# A nanobody against a HypC-family chaperone

The target was a bacterial chaperone of the HypC/HybG/HupF family, whose members help hydrogenase enzymes mature. Its site was a patch of strands and loops, largely hydrophobic but with some acidic residues.

Target sequence: MCLGIPGKVLEIREQDALPMGKVEFGGIAKEVCLAYVPEAQVGDYVLVHVGFAISRIDEEEAREIFSYIEQIGQLGELEDAEPPLPEADAASLEAAP

Starting nanobody: QVQLVESGGGSVQAGGSLRLSCAASGNVLDFIFVGWFRQAPGKEREGVAALFIDIDKAYYADSVKGRFTVSLDNAKNTVYLQMNSLKPEDTALYYCAALDRDSESTNPKLSDFEYWGQGTQVTVSA

Predicted structure:
């Protein structure tokens, strides 16, 4: 399961030896460890999984992932908040395209 | 159950060197990272170095950068902290701590580290 939540790096600072980023997700900022993405700079987008940035992405990729997450949220309404998909089977939700 | 045991502490004059060891009872490769922390009397515990195991990447606090080096000896299941050019302000109880790959804790903050050792004392005299 590699689906991360895209966020924008607002600040980078050192805390207890670790490179920590303040990362914004739709208007809310959270602290994220950037150790796996040492190339990240302020202004970059990163995918975040459970408190760690796992990759750097560009703005276009971030928008595509947000759009996908939004679709999953709409599809969750079909079944009492059916768990977000493991990525994957195009057949499981009749998703276009 | 993983246990961490620190060793290698001692007394040294300023400018000297020590190497600390953090021996793990489990497989060290199962950790996301191993971190070194220290606490001087009357001060809060602070992180000084960390090694992210799967990417072999080390990070250091500014106060020790260039003087301390963290490394892994996989054959001995041990993480080392080489401390060079020691200063009196490096005097502290040194701990290693680790976050397991399977940990439910996903936050790299000090309070969320899953495994800790009991500490080894380093004393640097002027």
């Amino acid at each position: 399961m590699c689906l991360g939540i895209p966020g924008k790096v607002l600040e980078i600072r050192e805390q207890d030896a670790l490179p920590m980023g303040k990362v914004e997700f739709g208007g809310i900022a959270k602290e994220v460890c950037l150790a796996y993405v040492p190339e990240a700079q302020v202004g970059d987008y990163v995918l975040v999984h459970v408190g760690f940035a796992i990759s750097r992405i560009d703005e276009e990729e971030a928008r595509e992932i947000f759009s996908y997450i939004e679709q999953i949220g709409q599809l969750g309404e079909l079944e009492d908040a059916e768990p977000p998909l493991p990525e994957a089977d195009a057949a499981s939700l009749e998703a276009a395209p | 159950q993983v246990q961490l045991v620190e060793s290698g502490g001692g007394s040294v004059q300023a400018g000297g060197s020590l190497r600390l060891s953090c021996a793990a009872s489990g497989n060290v490769l199962d950790f996301i990272f191993v971190g070194w922390f220290r606490q001087a009397p009357g001060k809060e515990r602070e992180g000084v170095a960390a090694l992210f195991i799967d990417i072999d990447k080390a990070y250091y606090a500014d106060s020790v950068k260039g003087r301390f080096t963290v490394s892994l000896d996989n054959a001995k299941n041990t993480v080392y902290l080489q401390m060079n050019s020691l200063k009196p302000e490096d005097t502290a109880l040194y701990y290693c701590a680790a976050l397991d790959r399977d940990s439910e804790s996903t936050n790299p903050k000090l309070s969320d580290f899953e495994y800790w050792g009991q500490g080894t004392q380093v004393t640097v005299s002027a």

Numbering ran sequentially along each chain, not by an antibody scheme. All structures and effects on binding were computed, not measured. Each step made one or more swaps in the reference, the best design up to that point.

At the start, the binder's CDR2 lay against target Leu18, Pro19, Ala35, Tyr36 and Phe52, while its CDR3 reached target Leu18, Met20, Cys33, Val50 and Phe52. Both chains had a Phe52, so watch which is meant.

## CDR1 and CDR2 around target Tyr36

The first step, Val28→Ile + Asp54→Glu, gave a poorer predicted binder. Binder Val28 in CDR1 had no lasting contact, whereas Asp54 in CDR2 lay against target Tyr36 and hydrogen-bonded to it. Glutamate's extra carbon may have misplaced that bond, but the variant could not be positioned reliably.

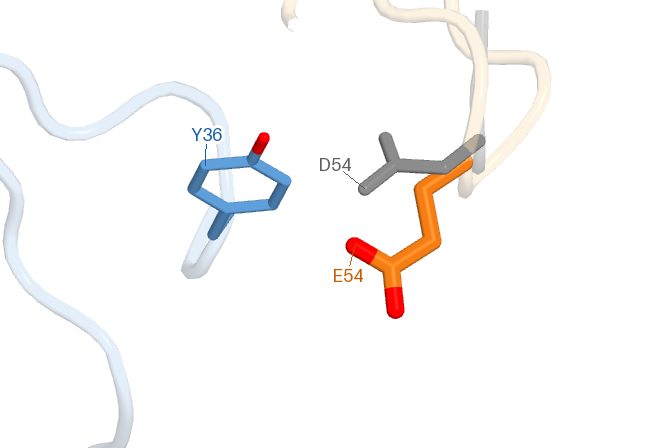
Asp54→Glu beside target Tyr36, with the old side chain gray, the new one orange and target residues blue. In every panel, a dashed line is a polar contact in that particular model; only those that persist from model to model count as bonds in the text.

Ile32→Leu + Lys57→Asp made binding less likely, by the model. Binder Ile32 in CDR1 had only grazed target Tyr36, and Lys57 in CDR2 had grazed target Pro38. No dependable complex emerged. Putting a negative charge near an acidic target was one plausible cause.

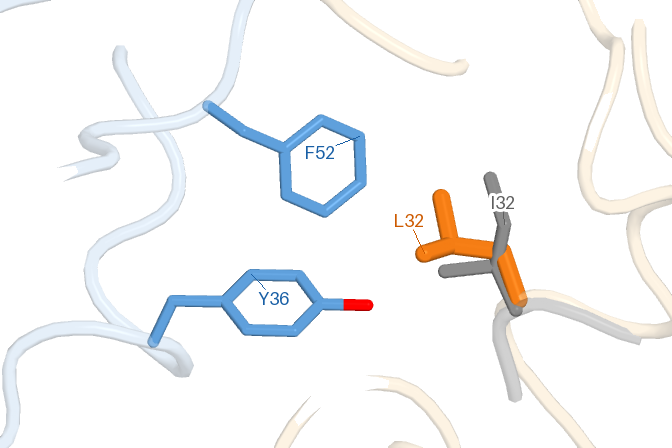
Ile32→Leu near target Tyr36 and Phe52, with the variant laid onto the earlier pose.

With Phe52→Tyr, the nanobody became a far poorer predicted binder. Its CDR2 ring had nestled among target Leu18, Ala35, Tyr36 and Phe52, and adding just a hydroxyl left the placement uncertain. This greasy pocket probably lacked room or a partner for a polar group.

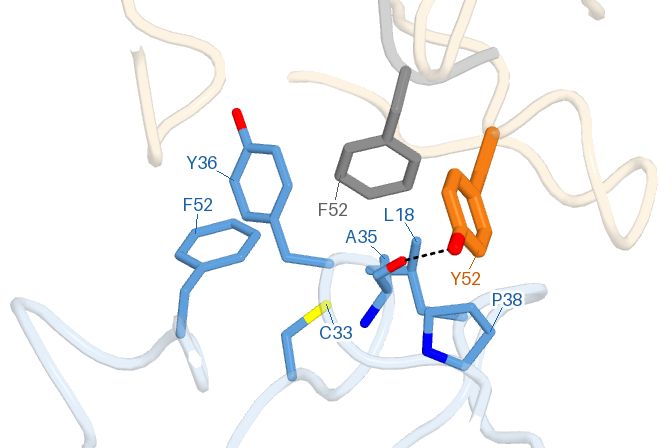
Phe52→Tyr among target Leu18, Cys33, Ala35, Tyr36, Pro38 and Phe52.

Phe52→Met + Asp54→Asn was less likely to bind, by the model, and had no clear docking position. Methionine kept the hydrophobic character but lost the flat ring, while asparagine removed the charge facing target Tyr36. Either could have mattered.

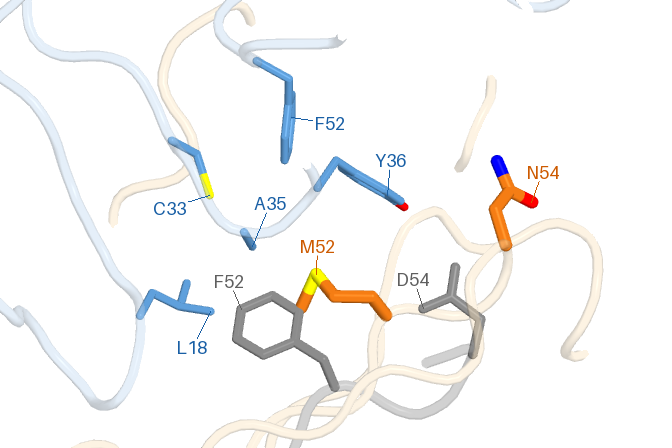
Phe52→Met + Asp54→Asn near target Leu18, Cys33, Ala35, Tyr36 and Phe52.

A far poorer predicted binder came from Ile55→Val + Lys57→Val. Binder Ile55 in CDR2 had rested on target Tyr36, and Lys57 had just reached target Pro38. The shorter valines may have fallen short of both, though the complex was too uncertain to tell.

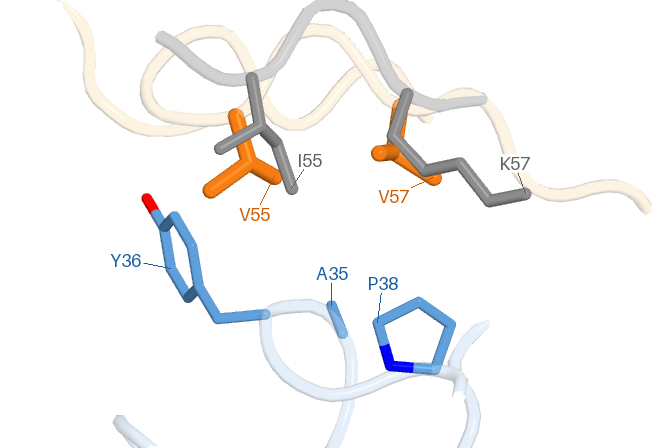
Ile55→Val + Lys57→Val near target Ala35, Tyr36 and Pro38, overlaid on the earlier pose.

Ile32→Arg + Lys57→Arg produced a better predicted binder and became the reference. Binder Arg57 now lay properly against target Pro38, and Arg32 brushed target Phe52 as well as Tyr36, although binder Thr106 lost its hydrogen bond to the backbone of target Val50. Arginine's reach and flat, positive tip may have suited these rings on an acidic protein, but the credit belonged to the pair.

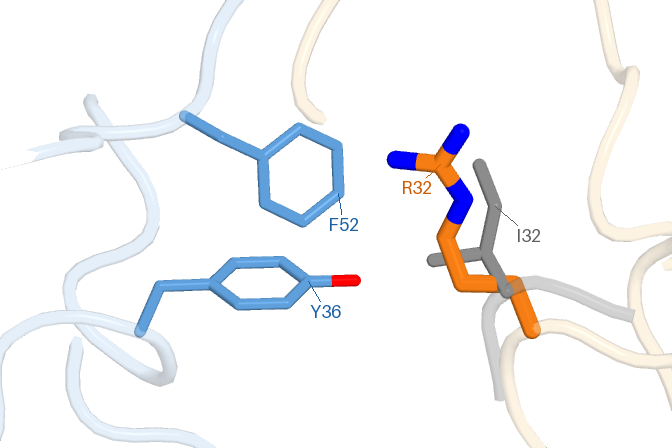
Ile32→Arg near target Tyr36 and Phe52.

## The CDR2 face and neighboring CDR3 positions

After Tyr59→Trp + Leu110→Asn, the model rated binding much less likely and found no convincing arrangement. Binder Tyr59 in CDR2 had covered target Pro19 and Ala35 and hydrogen-bonded to the Ala35 backbone, while Leu110 in CDR3 had no regular partner. Tryptophan, bulkier and lacking the hydroxyl, was the likelier cause.

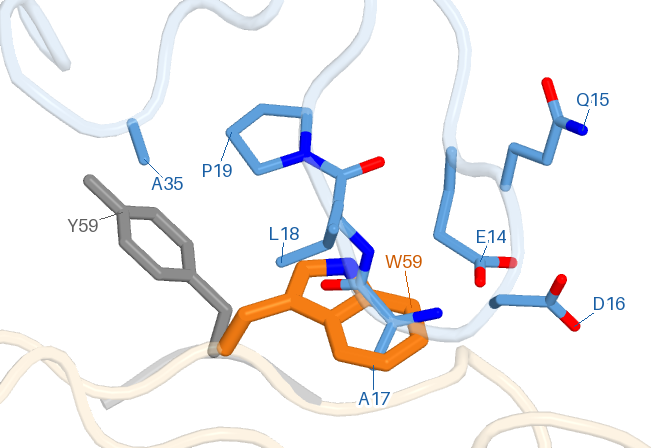
Tyr59→Trp near target Glu14 to Pro19 and Ala35, superimposed on the earlier pose.

Phe52→Arg + Asp54→Asn yielded a far poorer predicted binder, with no trustworthy placement. Burying a charge beside target Leu18 and Phe52 would be costly, and the binder's hydrogen bond to target Tyr36 may also have suffered.

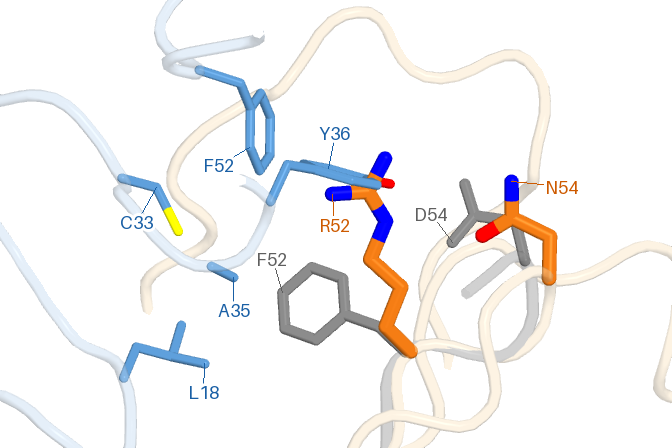
Phe52→Arg + Asp54→Asn near target Leu18, Cys33, Ala35, Tyr36 and Phe52, laid onto the earlier pose.

By the model, Asp54→Thr + Leu110→Phe was less likely to bind. Binder Thr54 only skimmed target Tyr36, without aspartate's hydrogen bond, and Phe110 found no steady partner. The lost bond offered the simplest explanation.

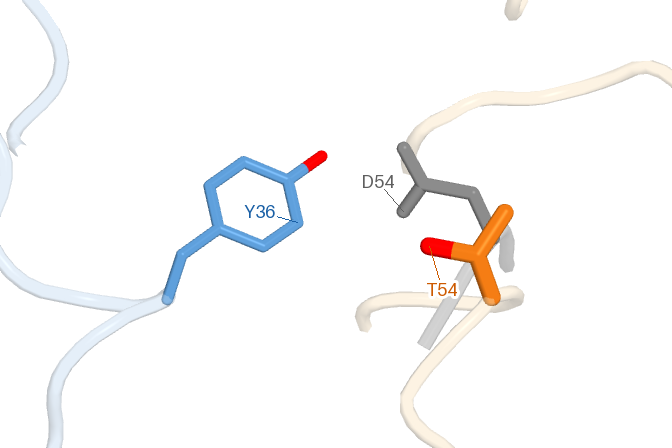
Asp54→Thr beside target Tyr36.

Lys109→Ser left predicted binding about the same, so the reference stayed. Neither side chain at this CDR3 position engaged the target consistently.

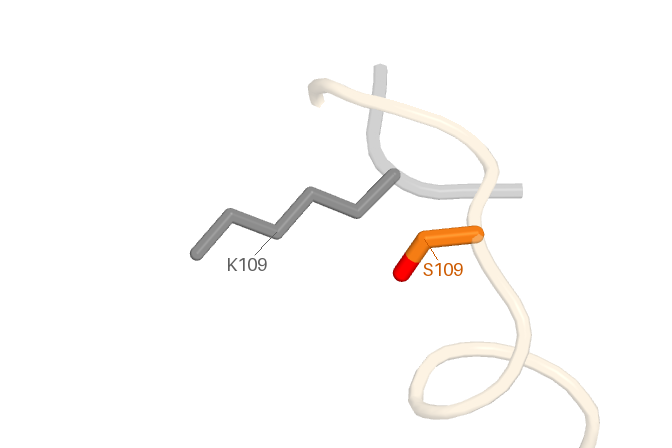
Lys109→Ser, with no target residue close enough to draw.

Arg57→Leu made the nanobody far less likely to bind, by the model. Arginine had lain along target Pro38, and with leucine the complex became unreliable. This lone swap suggested that hydrophobicity was not enough: length, positive charge or both seemed to matter, consistent with the earlier aspartate and valine variants.

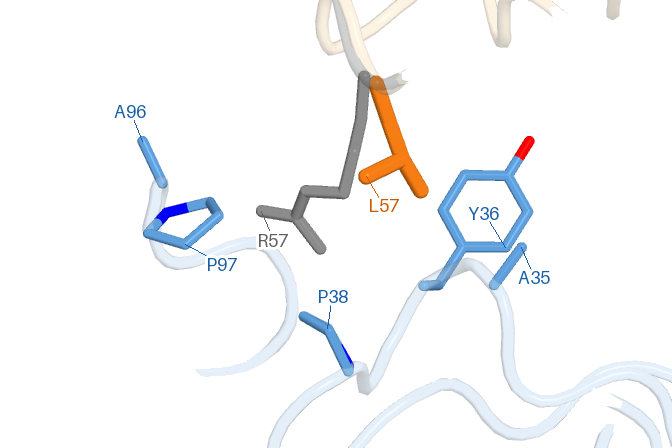
Arg57→Leu near target Ala35, Tyr36, Pro38, Ala96 and Pro97, overlaid on the earlier pose.

## The target's hydrophobic patch and its rim

Phe33→Lys + Phe52→Val was a much poorer predicted binder that could not be docked with confidence. Binder Phe33 in CDR1 had no persistent contact, but Phe52 had filled the pocket. Valine probably left a gap, and lysine may have brought charge too near hydrophobic surface.

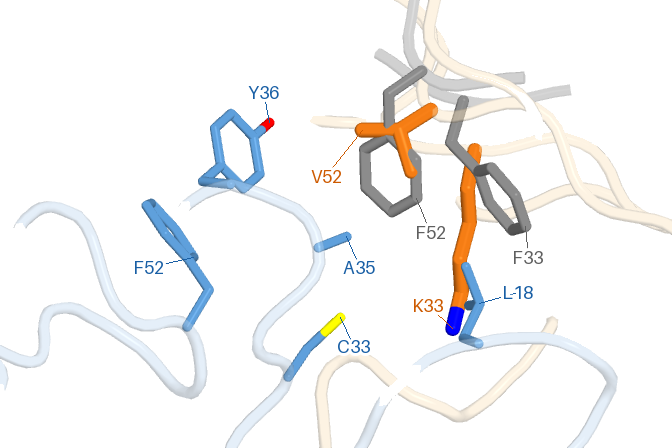
Phe33→Lys + Phe52→Val near target Leu18, Cys33, Ala35, Tyr36 and Phe52.

Phe33→Ile was more likely to bind, by the model, and was carried forward. Binder Ile33 settled against target Phe52, a contact the larger ring had not held. A compact, branched hydrophobe apparently fitted better.

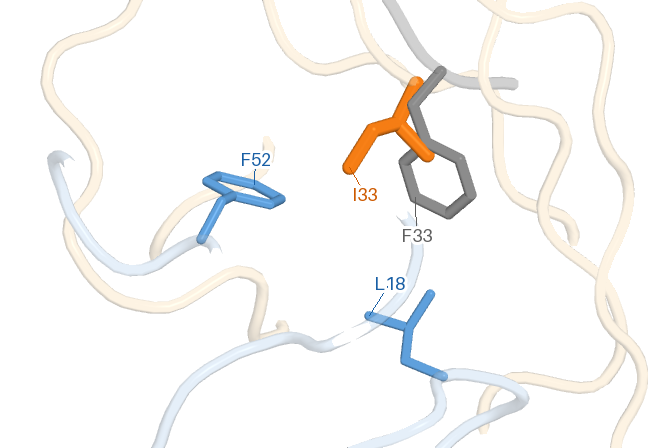
Phe33→Ile near target Leu18 and Phe52.

The Tyr59→Leu variant was a poorer predicted binder. Leucine still met target Pro19 but lost both the packing and the backbone hydrogen bond at target Ala35. Binder Arg57 took up a bond to that backbone, and binder Ala61 and Leu110 reached target Ala17 and Asp16, respectively, while binder Pro108 left target Leu18. The new contacts seemingly could not replace tyrosine's ring and hydroxyl.

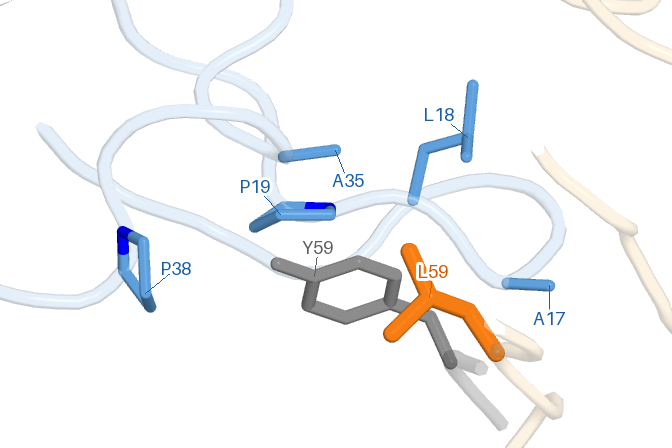
Tyr59→Leu near target Ala17, Leu18, Pro19, Ala35 and Pro38.

Asp54→Glu + Ile55→Gly left binding far less likely, by the model, and the placement unresolved. Both binder residues had leaned on target Tyr36. Glycine removed a hydrophobic side chain and may have loosened the loop, while glutamate may have displaced the hydrogen bond.

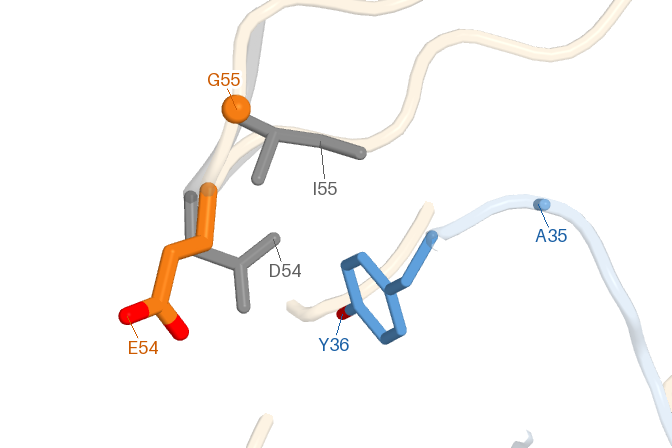
Asp54→Glu + Ile55→Gly near target Ala35 and Tyr36.

## CDR3

Arg101→Leu + Thr106→Phe gave a better predicted binder, which became the reference. Binder position 101 had no stable contact before or after. Binder Thr106 had touched target Val50, whereas Phe106 lay against target Leu18 and Phe52, which binder Pro108 gave up. Binder Leu99 also reached target Phe52, and binder Arg32 now packed against and hydrogen-bonded to target Tyr36. The new ring plausibly covered the hydrophobic patch better, though neither swap was tested alone.

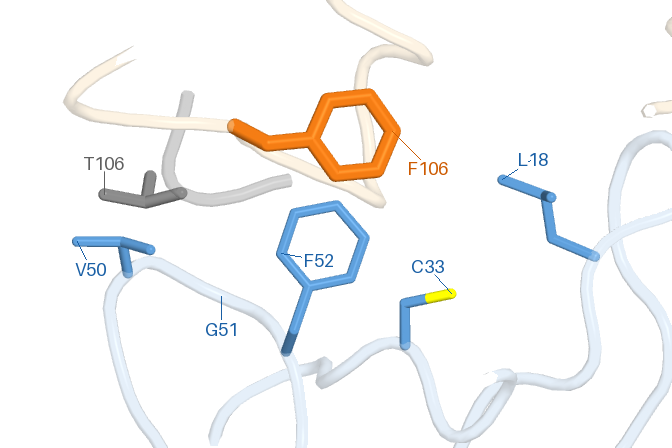
Thr106→Phe near target Leu18, Cys33, Val50, Gly51 and Phe52.

With Leu110→Lys + Glu114→Asp, the nanobody was about as likely to bind, by the model, and the reference was kept. Neither CDR3 position held a target contact before or after.

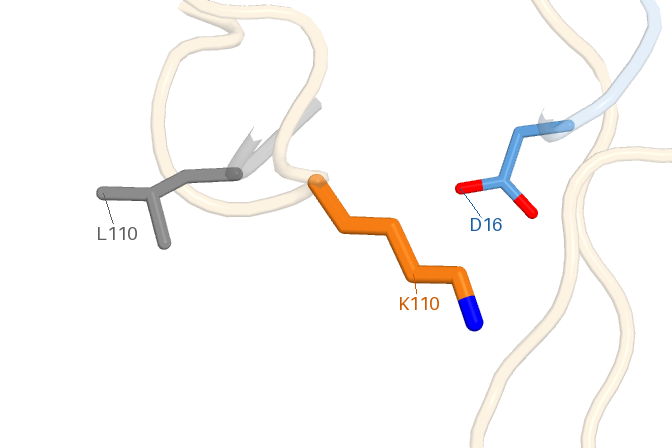
Leu110→Lys near target Asp16, with the old binder laid onto the new pose.

## The complex as a whole

The best design overall carried Ile32→Arg + Phe33→Ile + Lys57→Arg + Arg101→Leu + Thr106→Phe. It was a far better predicted binder than the start, although its interface was modelled with only moderate confidence.

Final nanobody: QVQLVESGGGSVQAGGSLRLSCAASGNVLDFRIVGWFRQAPGKEREGVAALFIDIDRAYYADSVKGRFTVSLDNAKNTVYLQMNSLKPEDTALYYCAALDLDSESFNPKLSDFEYWGQGTQVTVSA

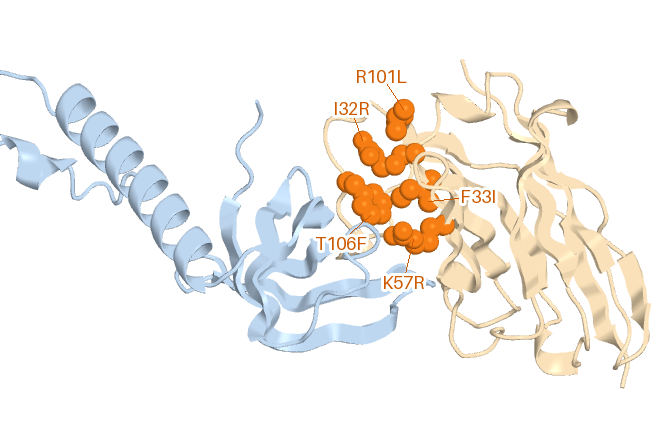
The final complex, with the target pale blue, the binder pale orange and side chains that differ from the start as orange spheres.

## What the target asked of a binder

The predictions favored hydrophobic cover for target Leu18 and Phe52. Binder Phe52 was central, and every variant replacing it fared worse, even with tyrosine. Around it sat a compact hydrophobe at binder position 33, Leu99, and an aromatic ring at 106, the last supported only by a paired step.

Target Tyr36 was best served by packing from binder Ile55 and hydrogen bonds from Asp54 and Arg32, though none of these was changed alone. The model also preferred long, positive arginine at binder position 57 against target Pro38, and tyrosine at 59 to cover target Pro19 and bond to the Ala35 backbone.

At the edge, binder Pro108 met target Met20, Val32 and Gly51, while binder Ser111 and the Gly47 backbone hydrogen-bonded to target Asp16. Binder Asp62 remained near the like-charged target Glu14, an untested possible repulsion. Swaps at binder position 109, or at 110 and 114 together, made little difference.

The predictions argued against polar, charged or smaller replacements for binder Phe52, shorter side chains at 55 or 57, and losing the hydrogen bonds made by Asp54 and Tyr59.